Designing a nanobody against the copper chaperone PCu(A)C

The target was the copper chaperone PCu(A)C from Chloroflexota: MKRTVILLLSVMFLLGACGNKEGMEVSDIWARTSTQGTNSAVYFVIQNHTGMTDELIGAASDSAEAVEIHESRMEGDVMTMSRVSSVVLDPAAKVEFTPGGLHIMLVNLKQDLKAGDEIQVTLQFKNSPDITLTATAREATEMNMNN

The starting nanobody, numbered sequentially along its chain, was: QVQLVESGGGPVEAGGSLRLSCAASGRTFRIIAMAWFRQAPGKEREFLSVLFPPTGMRSIADSVKGRFTMSRDPAKITVYLQMNGLKPEDTAVYYCAASNSETITLSKIERYMDDWGQGTQVTVSS

Predicted structure:
Amino acid sequence: MKRTVILLLSVMFLLGACGNKEGMEVSDIWARTSTQGTNSAVYFVIQNHTGMTDELIGAASDSAEAVEIHESRMEGDVMTMSRVSSVVLDPAAKVEFTPGGLHIMLVNLKQDLKAGDEIQVTLQFKNSPDITLTATAREATEMNMNN
Amino acid sequence: QVQLVESGGGPVEAGGSLRLSCAASGRTFRIIAMAWFRQAPGKEREFLSVLFPPTGMRSIADSVKGRFTMSRDPAKITVYLQMNGLKPEDTAVYYCAASNSETITLSKIERYMDDWGQGTQVTVSS
Repeated sequence: MKRTVILLLSVMFLLGACGNKEGMEVSDIWARTSTQGTNSAVYFVIQNHTGMTDELIGAASDSAEAVEIHESRMEGDVMTMSRVSSVVLDPAAKVEFTPGGLHIMLVNLKQDLKAGDEIQVTLQFKNSPDITLTATAREATEMNMNN
Repeated sequence: QVQLVESGGGPVEAGGSLRLSCAASGRTFRIIAMAWFRQAPGKEREFLSVLFPPTGMRSIADSVKGRFTMSRDPAKITVYLQMNGLKPEDTAVYYCAASNSETITLSKIERYMDDWGQGTQVTVSS
């Protein structure tokens, strides 16, 4: 009994010690609420634990007619909201997809996205396997650009 | 390819408030920005506010900052202009406009509008 308990605790300790994150870690994934026939955006934080530089090269979701990687930038009084072909993911660096920055654009939603709704989003990489995630829709307050 | 219909204009006394609405229809997924403008008699059209529906980013012109607020209805393809503390100089036709341009220079924003509403009259009496 006591020897069996020690072995089980040792196995649990080893699993905990080997529980370091591997591959692509995605956290805080959510989607902005919107209506059918409009666009929306998906946001998250991604960190590359593969030890090698990789790239996010695309995304997919059945919730929209098209899914694209976009970046919003404000340079002086010029706002640019453009598609980008890829996002470089250096080892250990955190890359944030946030309102006013990088985002996954959901083009022409097939259905309303209401607060609490869940959608599947697949992230596609140059060198790593695809990752399918659940994004929860939430309302986001409009952001003043303070011009 | 996008239709815009403004509503909520009319007469109002100085110091009063109005809320303008702009409903969008058609190929609304092409909309990158929606904006409010106004044109007073004998004056150039004036930019008031812009909102970027995909991200929720917005900007308001200094001339109406603190009095006017632009917002959107998350359940509809509709934007609003809440106008408080109205003055006789706010008398104008108010226009809603939409852009599908990926790059917009805010100081020249009118040039980027692809679709316009018919306008709604706001008349502020003293």

All structures and outcomes here were computed, and none was tested experimentally.

Trial 1 changed Thr28 to Leu in CDR1 and Arg111 to Glu in CDR3, and predicted affinity went up. Thr28 had hydrogen-bonded to the backbone of target Gly37, whereas leucine rested against target Thr38. Position 111 made no lasting contact in either form. The new packing may have helped, but it could not be separated from the charge reversal. This variant became the reference, the design on which further changes were made.

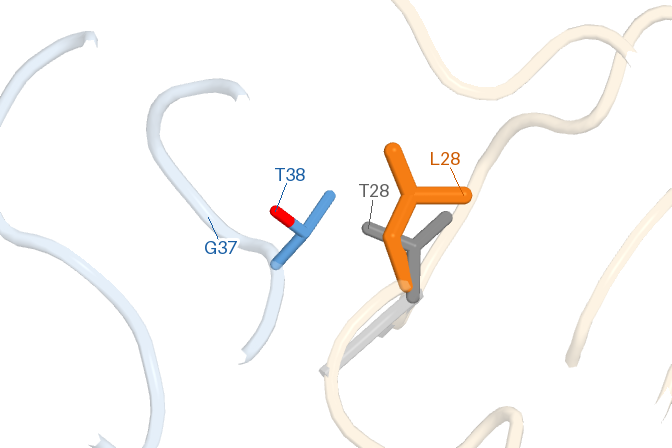
Thr28 to Leu beside target Gly37 and Thr38, with the old side chain gray, the new one orange and target residues blue. Here and below, any dashes link polar atoms that lie close in one sampled model; the text counts only contacts that most of the models share.

Trial 2 changed Phe52 to Tyr, Pro54 to Met and Met57 to Val in CDR2, which was predicted to be binding-neutral. Tyrosine kept the contacts with target Met79 and Met145. Met54 added target Ser40 and Ala41, and its backbone bonded to target Arg32 and Tyr43, while Val57 exchanged target Gly100 for Met143. The extra contacts brought no net benefit, so the reference stayed.

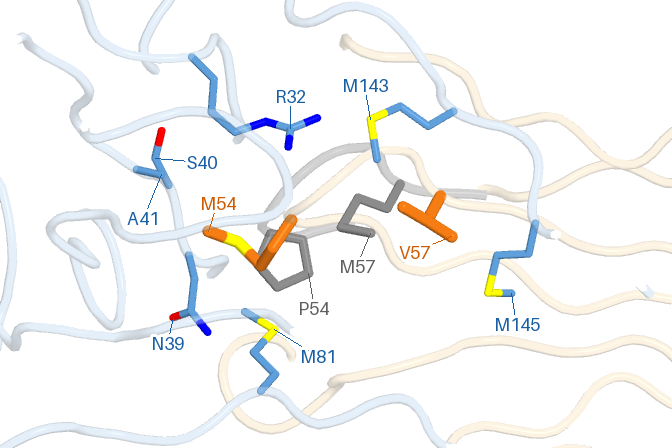
Pro54 to Met and Met57 to Val among target Arg32, Asn39, Met81, Met143 and Met145.

In trial 3, with Phe29 to Arg in CDR1 and Leu106 to Lys in CDR3, the nanobody was expected to bind less avidly. Arg29 retained the backbone bonds to target Gly37 and Asn39 and the contact with target Asn108. Lys106 still bonded to target Asp77 but lay against Met79 instead of Met74. Replacing hydrophobic side chains with charged ones may have made burial costlier. Neither change was kept.

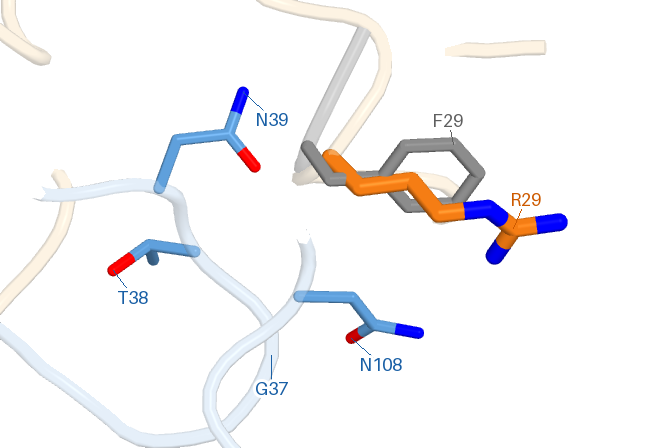
Phe29 to Arg near target Gly37, Thr38, Asn39 and Asn108.

In trial 4, the Phe29 to Asn and Leu106 to Lys variant, modelled recognition was poorer than in the reference. The small, neutral asparagine preserved the contacts of position 29, and Lys106 again lost target Met74. The shared lysine was a plausible culprit, although both trials also removed the phenylalanine.

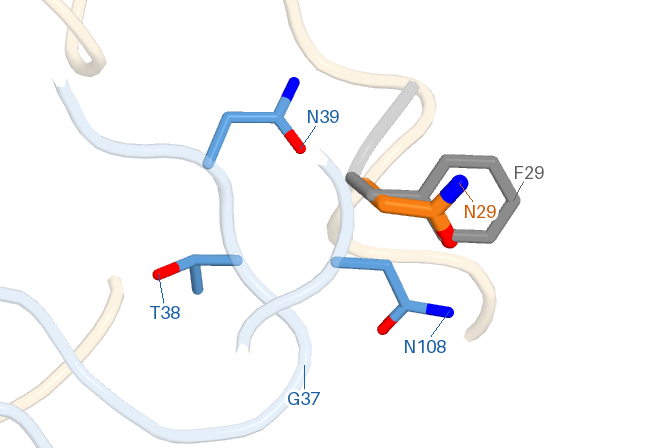
Phe29 to Asn near target Gly37, Thr38, Asn39 and Asn108.

Trial 5 paired Phe29 to Asn with Leu51 to Met in CDR2, and computed target engagement was reduced. Met51 touched target Glu142 as leucine had, and Asn29 kept the same partners, so these contacts did not explain the drop. With Leu106 intact this time, the result suggested that Phe29 mattered, without isolating it.

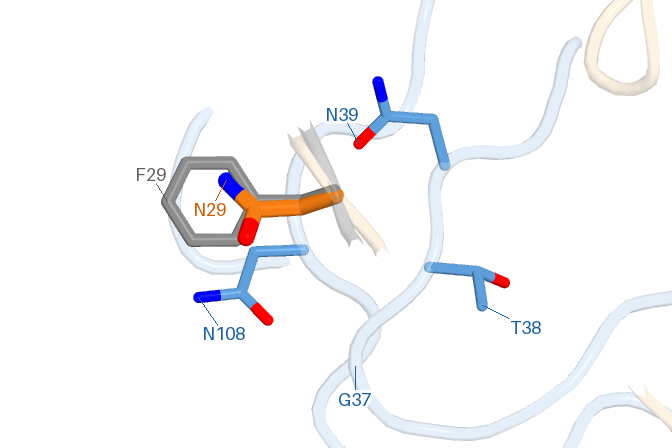
Phe29 to Asn with target Gly37, Thr38, Asn39 and Asn108.

Trial 6 changed Pro54 to Lys and Met57 to His, and predicted affinity went down. Lys54 gained a hydrogen bond to target His103 but gave up proline's packing against target Asn39 and Met105. His57 sat among target Met79, Met143 and Met145. These methionine-rich surroundings probably suited nonpolar side chains better.

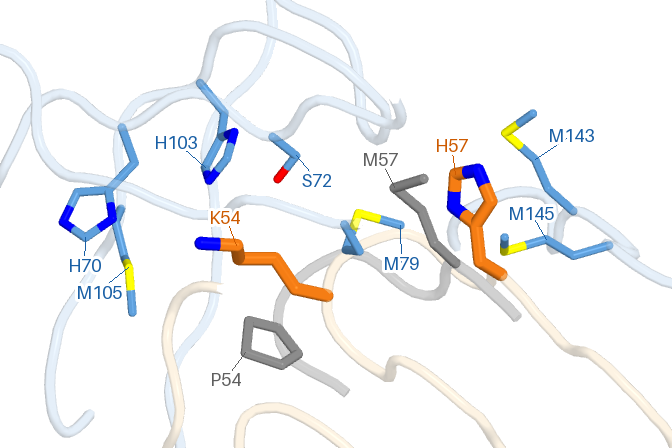
Pro54 to Lys and Met57 to His among target Met79, His103, Met105, Met143 and Met145.

Trial 7, Pro54 to Val with Ile104 to Leu in CDR3, was a predicted gain for binding. Val54 stayed against target Asn39 and Met105, lost Met81, and formed hydrogen bonds from its backbone to target Arg32 and Tyr43. Leu104 kept the backbone pairing with target Met79. Removing the proline ring may have let CDR2 settle while remaining nonpolar, but Met54 had made the same bonds without a net gain, so Leu104 may have contributed. Both changes entered the reference.

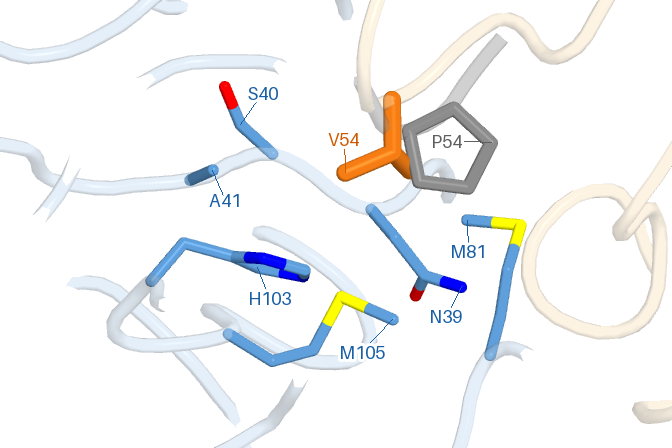
Pro54 to Val beside target Asn39, Ser40, Ala41, Met81, His103 and Met105.

In trial 8, with Arg30 to Glu and Ile32 to Lys in CDR1 and Glu102 to Gly in CDR3, the nanobody was expected to bind more avidly. Ile32 had only grazed target Met81, whereas the longer lysine lay against both Met81 and Met105, presumably through its hydrocarbon stem. Gly102 kept the backbone bond to target Met81, and position 30 had no steady partner before or after. No single change could be credited, and all three joined the reference.

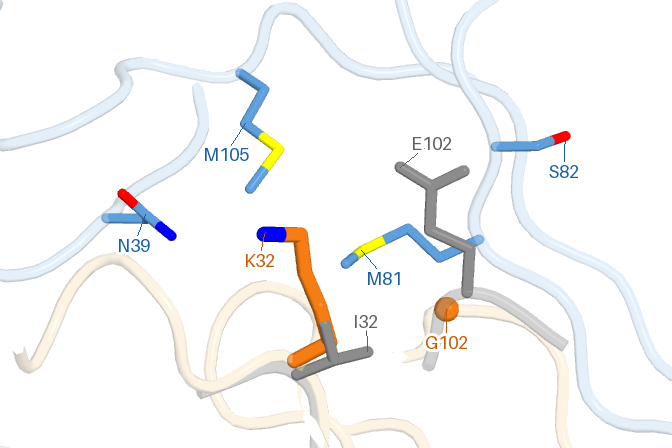
Glu102 to Gly and Ile32 to Lys near target Asn39, Met81, Ser82 and Met105.

In trial 9, the CDR2 variant with Leu51 to Phe, Phe52 to Trp and Ser59 to Thr, predicted recognition was poorer than in the reference. Phe51 still met target Glu142, and Thr59 gained packing with target Met145 and a hydrogen bond to Asn146. However, Trp52 lost target Thr80, and binder Val50 and Val54 lost some packing too. The larger rings may have disturbed the loop's fit.

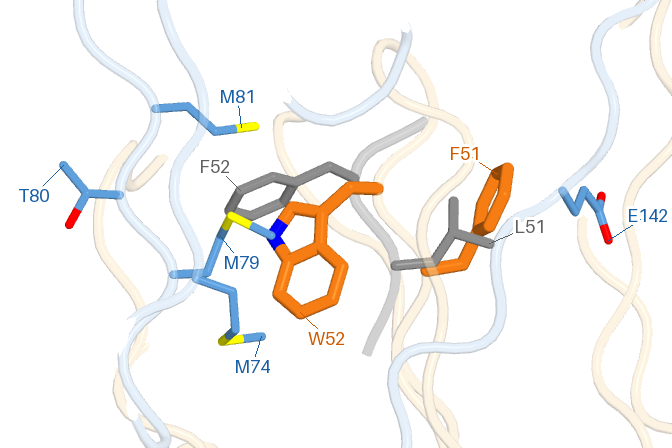
Phe52 to Trp and Leu51 to Phe near target Met74, Met79, Thr80, Met81 and Glu142.

Trial 10 changed Gly56 to Glu in CDR2 and Thr105 to Lys in CDR3, and modelled engagement fell. Glu56 kept the backbone bond to target Met143 and added a salt bridge to target Arg32. Lys105 reached target Asp77 as well as Val78. Binder residues 50 to 52 lost contacts, so the favorable charge pairing may have come at the expense of a loop shape that glycine allowed.

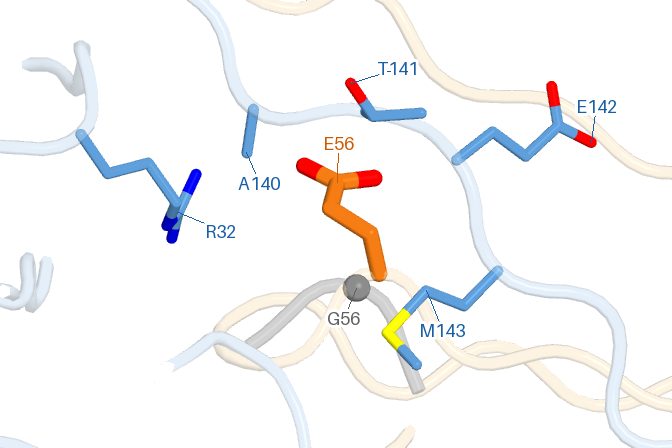
Gly56 to Glu beside target Arg32, Glu142 and Met143.

Trial 11 changed Thr55 to Ser in CDR2 and Leu106 to Tyr, and predicted affinity held steady. Position 55 bonded to target Arg32 through its backbone, which serine could do equally well. Tyr106 reproduced leucine's contacts with target Met74 and Asp77, suggesting that another large, mostly nonpolar side chain could serve there. The reference was unchanged.

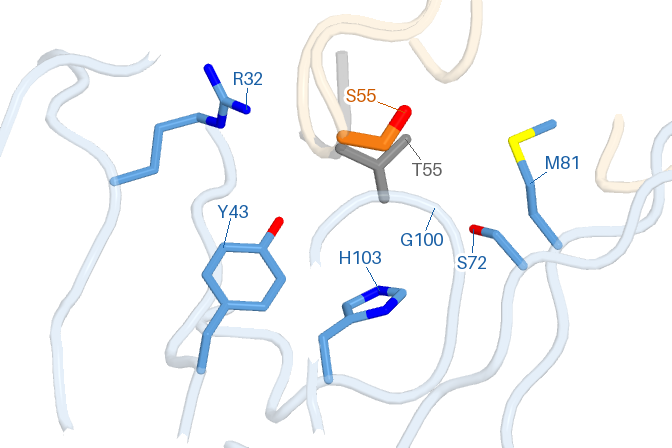
Thr55 to Ser near target Arg32, Tyr43, Met81 and His103.

Trial 12, Leu28 to Phe, Phe52 to Tyr and Leu104 to Tyr, was a large predicted loss for binding. Phe28 touched target Gly37 as well as Thr38, Tyr52 traded target Thr80 for Met145, and Tyr104 added packing against target Met79 and Met81. The contacts alone did not explain so steep a fall. Tyr52 had been tolerated in different company in trial 2, which cast suspicion on the rings at 28 and 104.

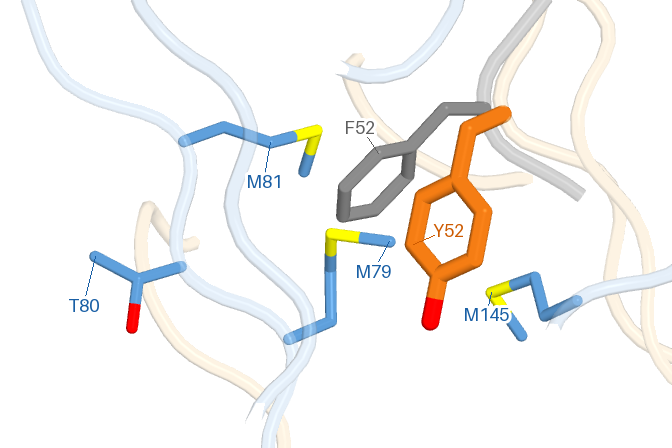
Phe52 to Tyr among target Met79, Thr80, Met81 and Met145.

In trial 13, with Ile31 to Asp in CDR1 and Ser107 to Pro in CDR3, the nanobody was expected to bind far less avidly. No reliable bound structure emerged. In the reference, Ile31 brushed target Asn39, and Ser107 bonded to target Asp77 through both backbone and side chain. Proline has neither an amide hydrogen nor a hydroxyl and would probably break those bonds, though the new charge at 31 might also have hurt.

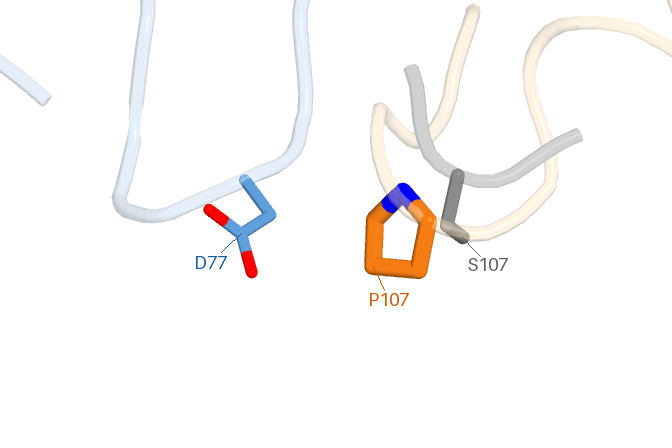
Ser107 to Pro beside target Asp77.

In trial 14, the Leu104 to Asn and Leu106 to Asn variant, computed recognition was far poorer than in the reference. This nanobody could not be placed on the target with confidence either. The leucines had paired with the backbone of target Met79 and Asp77, and Leu106 had also covered target Met74. Asparagine can make the same backbone bonds, so the hydrophobic side chains probably supported the packing or the shape of CDR3.

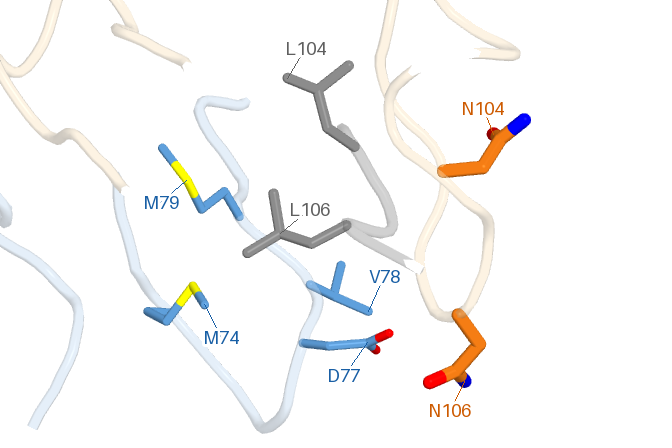
Leu104 to Asn and Leu106 to Asn, laid onto the reference pose, near target Met74, Asp77, Val78 and Met79.

Trial 15 changed Val50 to Tyr, Ser59 to Arg and Leu106 to Ala, and predicted engagement was reduced. Val50 had sat against target Met79, whereas tyrosine only skimmed it, and Arg59 made only glancing contacts, as serine had. Ala106 held the backbone bond to target Asp77 but fell short of Met74, consistent with a need for bulk at 106.

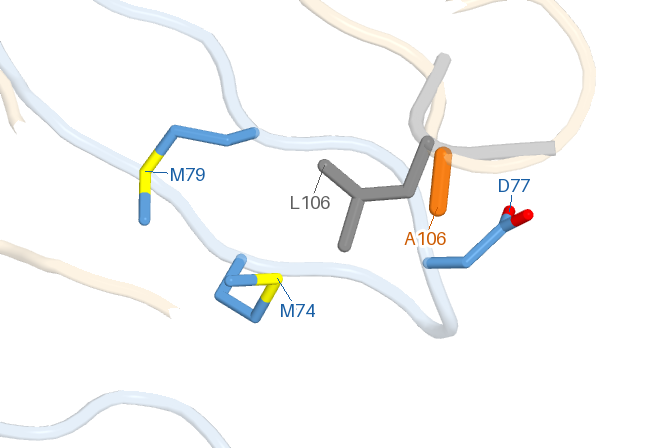
Leu106 to Ala near target Met74, Asp77 and Met79.

Trial 16 changed Lys32 to Thr and Thr105 to Val, and predicted affinity stayed about level. Thr32 kept target Met81 but lost Met105, and Val105 had a looser hold on target Val78. Lysine's charge and reach therefore seemed dispensable at 32. Neither change was adopted.

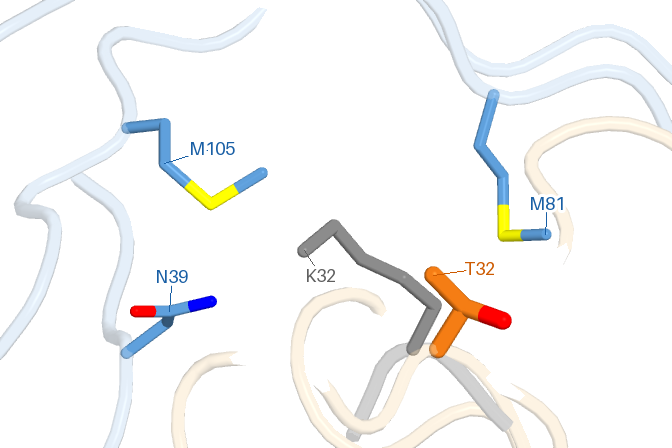
Lys32 to Thr near target Asn39, Met81 and Met105.

The best design was the reference from trial 8, predicted to bind far better than the start. It carried Thr28 to Leu, Arg30 to Glu, Ile32 to Lys, Pro54 to Val, Glu102 to Gly, Ile104 to Leu and Arg111 to Glu.

Its sequence was: QVQLVESGGGPVEAGGSLRLSCAASGRLFEIKAMAWFRQAPGKEREFLSVLFPVTGMRSIADSVKGRFTMSRDPAKITVYLQMNGLKPEDTAVYYCAASNSGTLTLSKIEEYMDDWGQGTQVTVSS

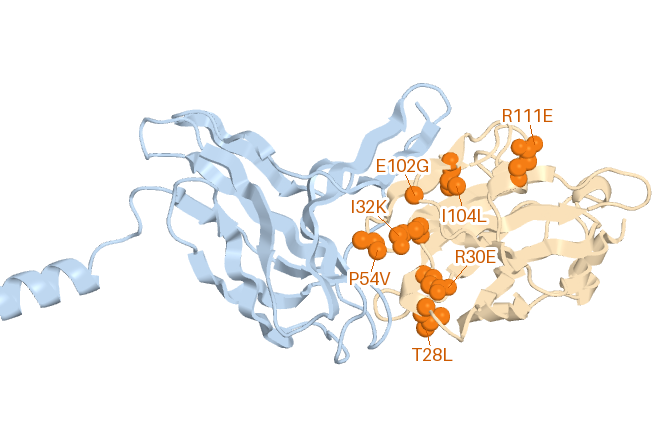
The final complex, with the target pale blue, the nanobody pale orange and side chains that differ from the start as orange spheres.

Overall, the predictions favored backbone pairing supported by nonpolar packing against the target's methionines. Binder positions 102, 104 and 106 paired with target Met81, Met79 and Asp77, while binder Gly56 and Arg58 paired with target Met143 and Met145. Around these bonds, the preferred binder had leucine at 28 and 104, phenylalanine at 29 and 52, valine at 50 and 54, leucine or tyrosine at 106 to reach target Met74, and serine at 107 to bond with target Asp77. Binder positions 32, 55 and 105 allowed some variation.

The changes to avoid, all judged in combinations, were polar replacements at 29, lysine at 54, glutamate at 56, small or strongly polar residues at 106, asparagine at 104, aspartate at 31, proline at 107 and added aromatic bulk at 28, 50 to 52 or 104. Extra contacts, even a salt bridge, did not by themselves mean better predicted binding.